A surface that sets exposed leucine, valine and phenylalanine side chains beside lysines and an arginine poses a double problem: a binder has to cover greasy groups without stranding charges away from water. Such is the site on this target, a lipocalin-like domain-containing protein from Intrasporangiaceae. Every structure and outcome below is a computational prediction, and none is a laboratory measurement.

Target sequence: MDLLGQLEGTWHIVATTFPMWLSGKRTSPTFTYARRGDALEDDVAFQSGGRTKHIRGIDTPTGPTSFEWRGNGLLKVLSSRWQVTHLADDRSCAIITFDKTLFTPAGVDVISRSAAPDDAMWRAIDEELARQGNAGVQRLTPNAVREPS

Starting design, a helical minibinder of 92 residues: EEEEEEEDEEEYEREMREAARAMVREIEEEKMDIEEVIDQLEIMRDFGEDNEGYDDGGEDGRDLFLKFLEKLIELLAEKDPDLAEEIFKRLR

Predicted structure:
Amino acid sequence: MDLLGQLEGTWHIVATTFPMWLSGKRTSPTFTYARRGDALEDDVAFQSGGRTKHIRGIDTPTGPTSFEWRGNGLLKVLSSRWQVTHLADDRSCAIITFDKTLFTPAGVDVISRSAAPDDAMWRAIDEELARQGNAGVQRLTPNAVREPS
Amino acid sequence: EEEEEEEDEEEYEREMREAARAMVREIEEEKMDIEEVIDQLEIMRDFGEDNEGYDDGGEDGRDLFLKFLEKLIELLAEKDPDLAEEIFKRLR
């Protein structure tokens, strides 16, 4: 199964560097990918103000593990480059690294098929983040209540 | 001969104007209502705030968003002044 097929479906963002997820204003964020030919339809969903909100776009491959994201609607003015820097052998979790652009920040998301990774999964994630030299990645707590590390 | 390469404020301003023109066109073509526009601009503001250059002298993403917003409001003022006013009030 190719990378597009391995990414299809819904992933929960369980750890991140992005303040937009860490602030507590936007909770339960997910990435949902659906294959469309040689690209992925991309739907970032989250809860805010009692409503589900969406950031939608298209991901086009630019290399074996890399993509260019382009937003839909008004967000067509935005683009981002990202890559899968880790995908677990059982496809249970992945690490996504984003490059900075004019309007979009650099950062890291850890995504998981489970909204609540168990301790073994967290140990594997933490080891991989350390191996990559990724600092500042913080876990998202259930119900978006931020805790000191 | 290679001149000094520096960040070019004129080039980045041109990109912002082009992005704002594209956004106005999308709003018109899709006949978006005010809440759809505001929701998406709030996402863009969030990206700008996350894109703070505090630690190593990078660009202040909030200031970049506000500069973009100013261009968007200028372009909308003739075509949809009610929307331009709402954007100014709710996103500044």

Each design is made from, and compared with, the best so far, called the incumbent. Substitutions are always in the binder, and target residues are marked as such.

## Design 1: position 68

Phe68 to Leu changes a helix 3 residue that rests against target Phe103. Predicted affinity rises, and this design becomes the incumbent. Leu68 has no steady contact here, but Asp50 gains a salt bridge to target Lys25, Asn51 a hydrogen bond to the target Phe103 backbone, and Leu41 a contact with target Leu74. The smaller side chain may let the binder settle differently.

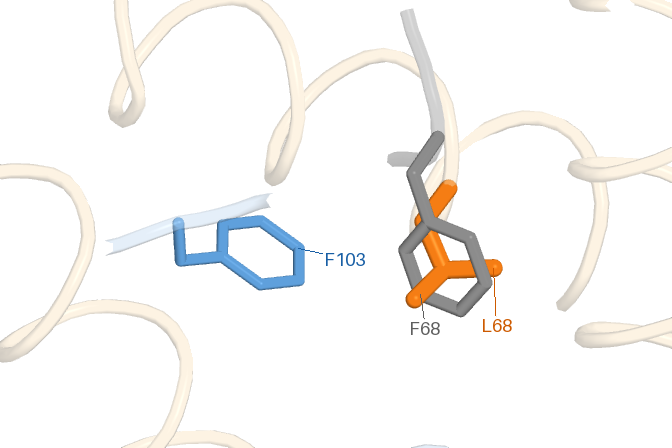
Phe68 to Leu near target Phe103, with the old side chain gray, the new one orange and the target blue. Here and below, any dashes link polar atoms that lie close in one sampled model; the description keeps to bonds found in a majority of the models.

## Design 2: positions 37 and 40

Val37 to Ile and Gln40 to Met alter helix 2. Both original residues touch target Leu74, and Gln40 also hydrogen-bonds to its backbone and meets target Leu75. Computed binding goes down, so the incumbent stays. Ile37 only grazes the target, while Met40 keeps the packing without the hydrogen bond. Either change could be responsible.

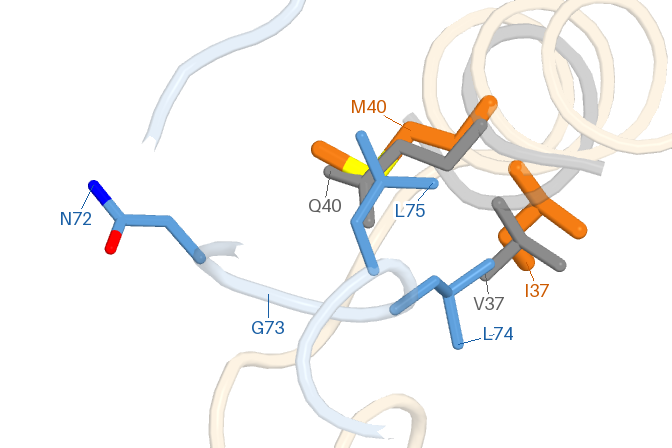
Gln40 to Met and Val37 to Ile near target Leu74 and Leu75.

## Design 3: positions 41, 51 and 54

Leu41 to Phe, beside target Leu74, accompanies two loop substitutions, Asn51 to Gln and Tyr54 to Arg. Both loop residues contact target Thr104 and Pro105, and Asn51 bonds to the target Phe103 backbone. Predicted affinity falls, and all three are discarded. Phe41 keeps its contact, but Gln51 merely brushes the surface and Arg54 has no lasting partner, which tentatively implicates the loop.

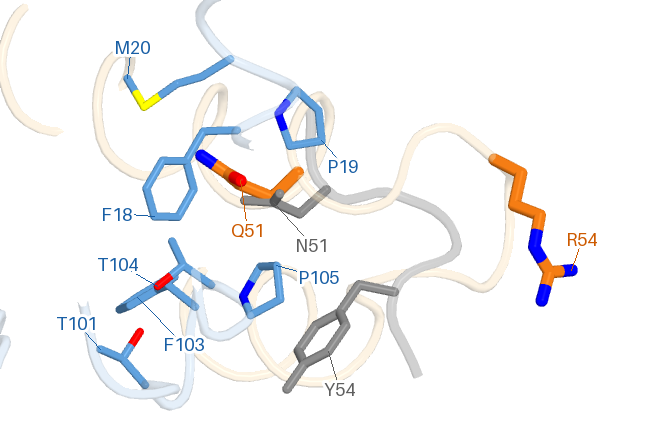
Asn51 to Gln and Tyr54 to Arg near target Phe103, Thr104 and Pro105.

## Design 4: positions 40 and 43

Gln40 to His and Ile43 to Asp replace helix 2 residues that respectively bond to the target Leu74 backbone and cover target Ile55. The incumbent survives, as computed binding goes down. His40 preserves the hydrogen bond, whereas Asp43 leaves target Ile55 for a salt bridge with target Lys53. That pairing may be poor compensation for lost hydrophobic packing.

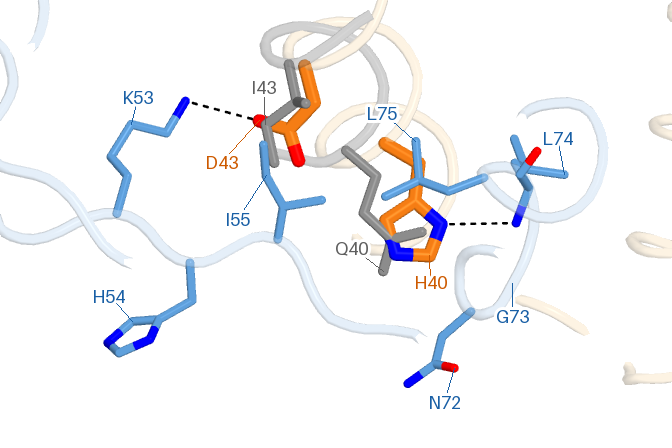
Gln40 to His and Ile43 to Asp near target Lys53, Ile55 and Leu74.

## Design 5: position 47

Phe47 to His swaps a helix 2 ring lying among target Met20, Ile55 and Leu78. Predicted affinity falls, and Phe47 stays. Histidine retains target Met20 and reaches target Thr104, but loses the two aliphatic partners. A polar ring probably suits this greasy patch less well.

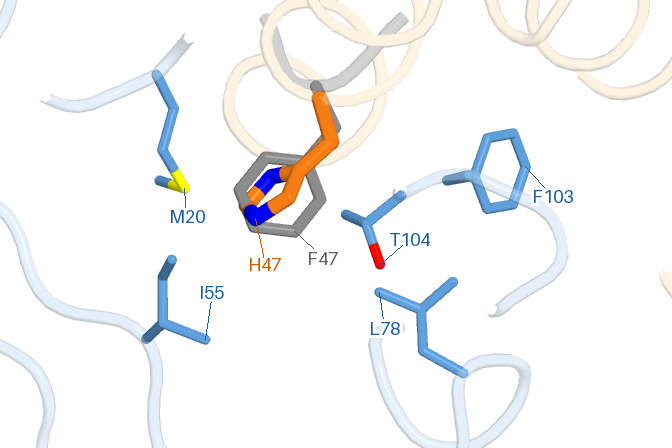
Phe47 to His with target Met20, Ile55, Leu78 and Thr104.

## Design 6: positions 47 and 64

Phe47 to Asp, at the same patch, comes with Leu64 to Asn, where helix 3 meets target Leu102 and Phe103. Computed binding goes down sharply, and neither is kept. Asp47 hardly reaches the target, while Asn64 still touches target Phe103 and bonds to the target Leu102 backbone. Placing a carboxylate by nonpolar groups is the likelier cost, though it is not isolated.

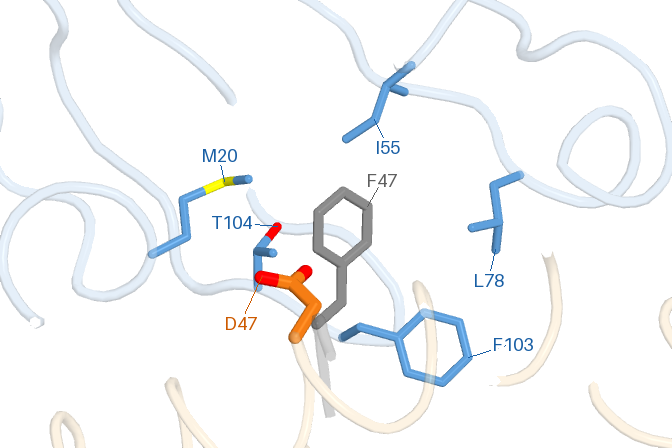
Phe47 to Asp with target Met20, Ile55 and Leu78.

## Design 7: positions 1 and 26

Glu1 to Asn changes a terminus with no steady contact. Glu26 to Lys changes a helix 1 residue that lies against target Gly73 and Leu74 and forms a salt bridge with target Lys76. Predicted affinity falls, leaving the incumbent in place. Lys26 keeps the packing but brings its positive charge near target Lys76, so attraction probably turns into repulsion.

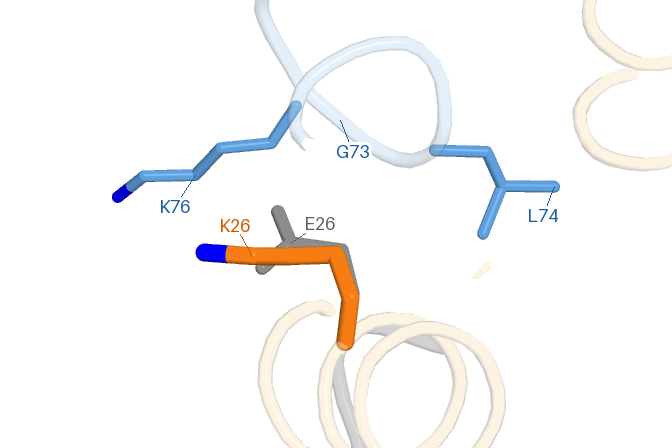
Glu26 to Lys beside target Gly73, Leu74 and Lys76.

## Design 8: position 26

Glu26 to Asp shortens the partner of target Lys76 while conserving its charge. Computed binding goes down, and glutamate is retained. Asp26 makes no steady contact, and Ile27, Met32 and Val37 all lose target Leu74, although Met16 gains target Val77. Reach appears to matter as well as charge.

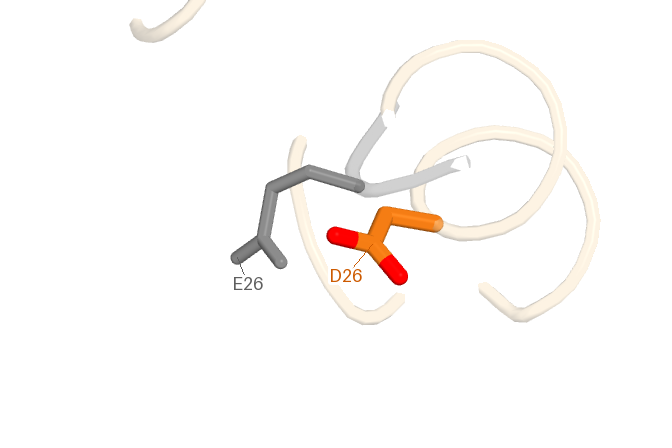
Glu26 to Asp, with the old binder superimposed on the new pose.

## Design 9: position 32

Met32 to Ile alters a loop residue that leans on target Leu74. The substitution is dropped because predicted affinity falls. Both Ile32 and Glu26 are out of contact with that leucine, and Phe47 loses target Leu78 as Met44 gains target Phe103. A shorter, branched chain probably cannot span the gap that methionine does.

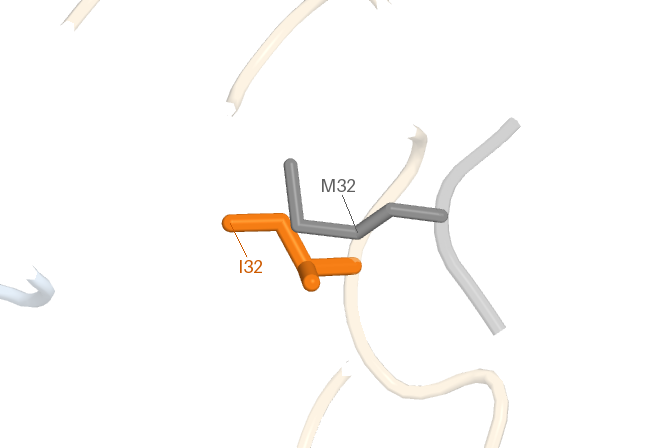
Met32 to Ile, with the old binder overlaid on the new pose.

## Design 10: positions 23, 26 and 43

Met23 to Phe, Glu26 to Arg and Ile43 to Met come together. Met23, in helix 1, covers target Leu74 and Val77, Glu26 pairs with target Lys76, and Ile43 touches target Ile55. Computed binding goes down steeply, and the incumbent stands. Phe23 and Met43 keep those partners, but Arg26 puts a like charge by the lysine, and Leu64 loses target Leu102. Repulsion plausibly contributes, perhaps compounded by added bulk.

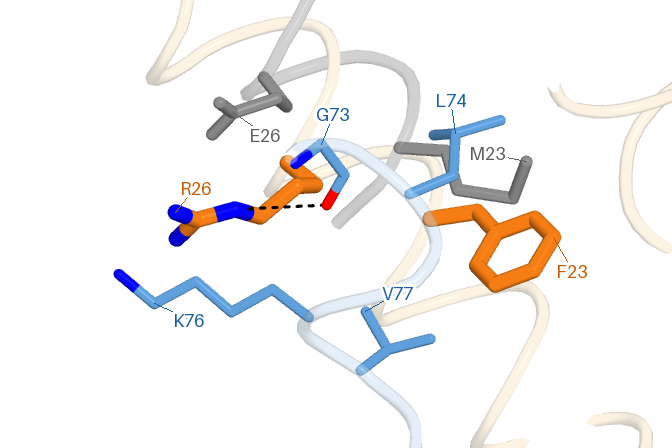
Glu26 to Arg and Met23 to Phe near target Leu74, Lys76 and Val77.

## Design 11: positions 5, 47 and 88

Glu5 to Ala and Phe88 to Tyr affect residues without steady contacts, while Phe47 to Val removes the ring from target Met20, Ile55 and Leu78. Predicted affinity is about unchanged, so the incumbent remains. Val47 touches only target Met20. Set beside histidine and aspartate, this suggests that nonpolar character matters more here than size.

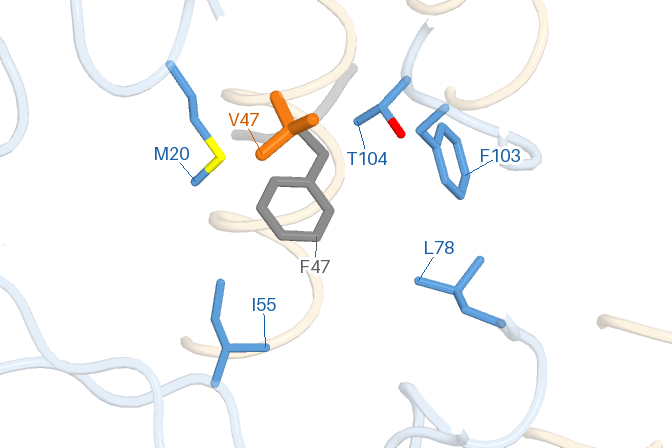
Phe47 to Val with target Met20, Ile55 and Leu78.

## Design 12: position 26

Glu26 to Gln neutralizes the partner of target Lys76 at nearly constant shape. Computed binding goes down, and Glu26 stays. Gln26 lies against target Gly73, Leu74 and Lys76 but forms no salt bridge, the cleanest indication that the charge itself contributes.

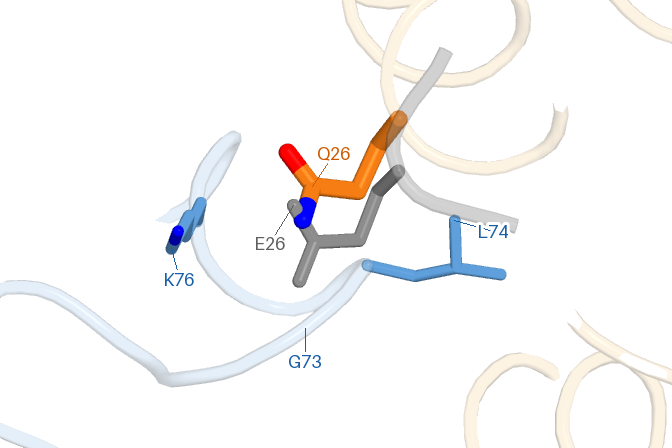
Glu26 to Gln beside target Gly73, Leu74 and Lys76.

## Design 13: position 40

Gln40 to Ala removes the amide that bonds to the target Leu74 backbone. Predicted affinity falls, and the substitution is set aside. Alanine still touches target Leu74 and Leu75, as methionine does, making the missing hydrogen bond the likely cost.

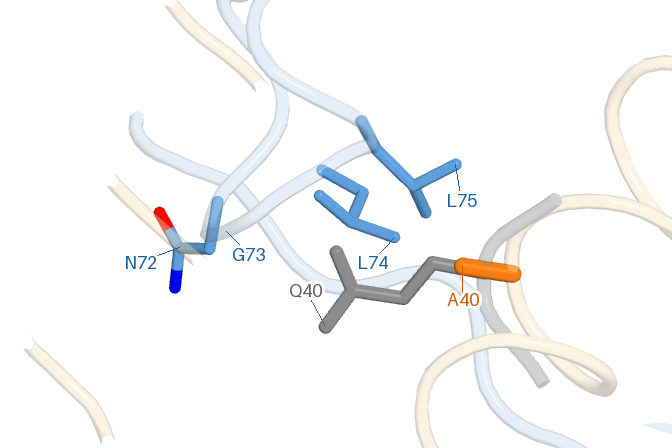
Gln40 to Ala near target Leu74 and Leu75.

## Design 14: positions 42, 54 and 64

The substitutions are Glu42 to Asp, Tyr54 to Met and Leu64 to His. Glu42, in helix 2, has no steady partner, Tyr54 touches target Thr104 and Pro105, and Leu64 meets target Leu102 and Phe103. Computed binding goes up, giving a new incumbent.

Asp42 forms a salt bridge with target Arg26, His64 keeps leucine's partners, and Met54 disengages. Met16 gains target Phe103, among other added packing, while Asp50 loses its bridge to target Lys25 and Asn51 its bond to target Phe103. The new charge pair may help, but no substitution can be credited alone.

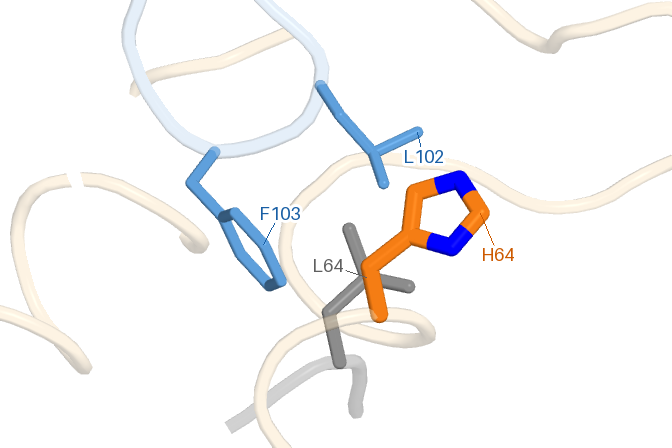
Leu64 to His beside target Leu102 and Phe103.

## Design 15: position 42

Asp42 to Pro replaces the helix 2 residue now paired with target Arg26. Predicted affinity falls a long way, so Asp42 is kept. The salt bridge disappears, Met16 loses target Phe103, and Phe47 loses target Leu78. Proline lacks the backbone NH that a helix needs, so it probably distorts this central helix besides removing a charge.

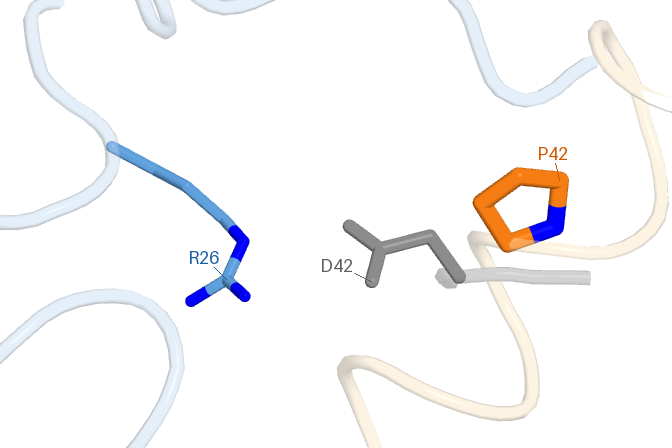
Asp42 to Pro near target Arg26.

## Design 16: positions 47 and 48

Phe47 to Val is combined with Gly48 to Met in helix 2. Phe47 now contacts target Met20, Leu78, Thr104 and Pro105, while Gly48 just skims target Phe103. Computed binding goes up, and this design takes over as incumbent.

Val47 touches target Leu78, and Met48 settles against target Phe103. Asp46 gains a salt bridge to target Lys53, although Asp50 and Asn51 lose hydrogen bonds. Valine's roughly neutral showing in design 11 points toward the methionine's new packing, but the backgrounds differ and the two may cooperate.

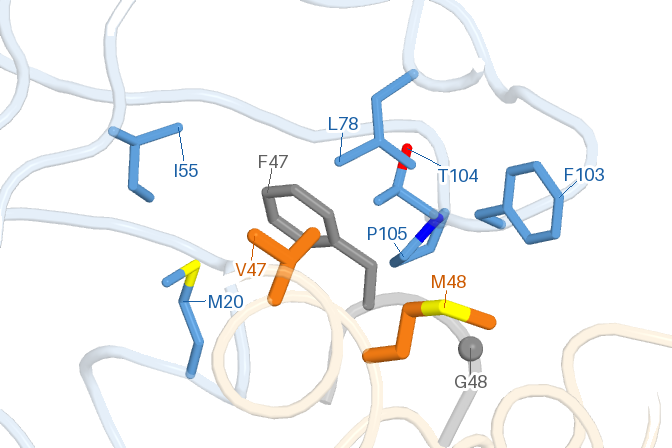
Phe47 to Val and Gly48 to Met with target Met20, Leu78 and Phe103.

## Design 17: positions 19, 29 and 52

Ala19 to Val enlarges a helix 1 contact with target Val77, while Glu29 to Lys and Glu52 to Val change residues without steady partners. Predicted affinity holds about level, and none is adopted. Val19 adds target Phe103, but Lys29 approaches target Lys76, and Val37, Met44 and Val47 lose some packing. Gains and losses may cancel.

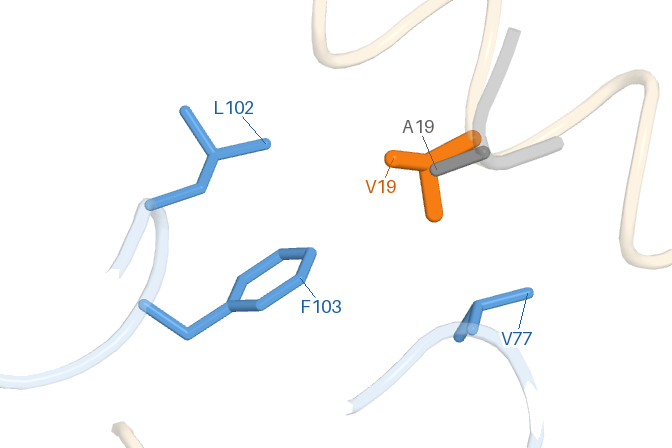
Ala19 to Val near target Val77, Leu102 and Phe103.

## The resulting binder

Design 16 is the best overall, with predicted affinity far above the start and a confidently modelled interface. It carries Glu42 to Asp, Phe47 to Val, Gly48 to Met, Tyr54 to Met, Leu64 to His and Phe68 to Leu.

Final sequence: EEEEEEEDEEEYEREMREAARAMVREIEEEKMDIEEVIDQLDIMRDVMEDNEGMDDGGEDGRDHFLKLLEKLIELLAEKDPDLAEEIFKRLR

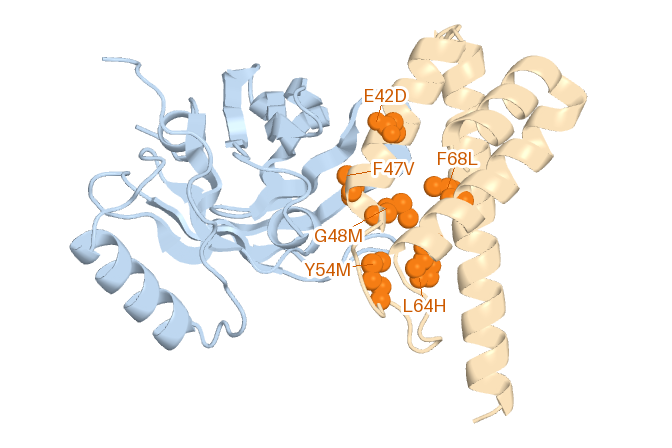
The final complex, with the target pale blue, the binder pale orange and side chains that differ from the start as orange spheres.

## What this target wants

The predictions favor nonpolar cover over the target's exposed hydrophobic groups. Met23, Ile27, Met32, Val37 and Leu41 surround target Leu74, while Ile43 covers target Ile55, and Met44 and Val47 meet target Leu78. Met16, Met48 and Leu68 gather around target Phe103, with leucine preferred to phenylalanine at 68. Position 47 seems to need hydrophobicity but no ring.

They also favor well-placed polar groups: Gln40 bonding to the target Leu74 backbone, and Glu26 with both the length and charge to pair with target Lys76. In the final model, Asp42 pairs with target Lys53, Asp46 with target Arg26 and Lys53, and Glu49 and Asp50 with target Lys25 and Arg26, though positions 46, 49 and 50 are untested.

The predictions argue against shortening, neutralizing or reversing the charge of Glu26, losing the hydrogen bond at 40, and placing isoleucine at 32, a polar group at 47 or proline at 42 within helix 2.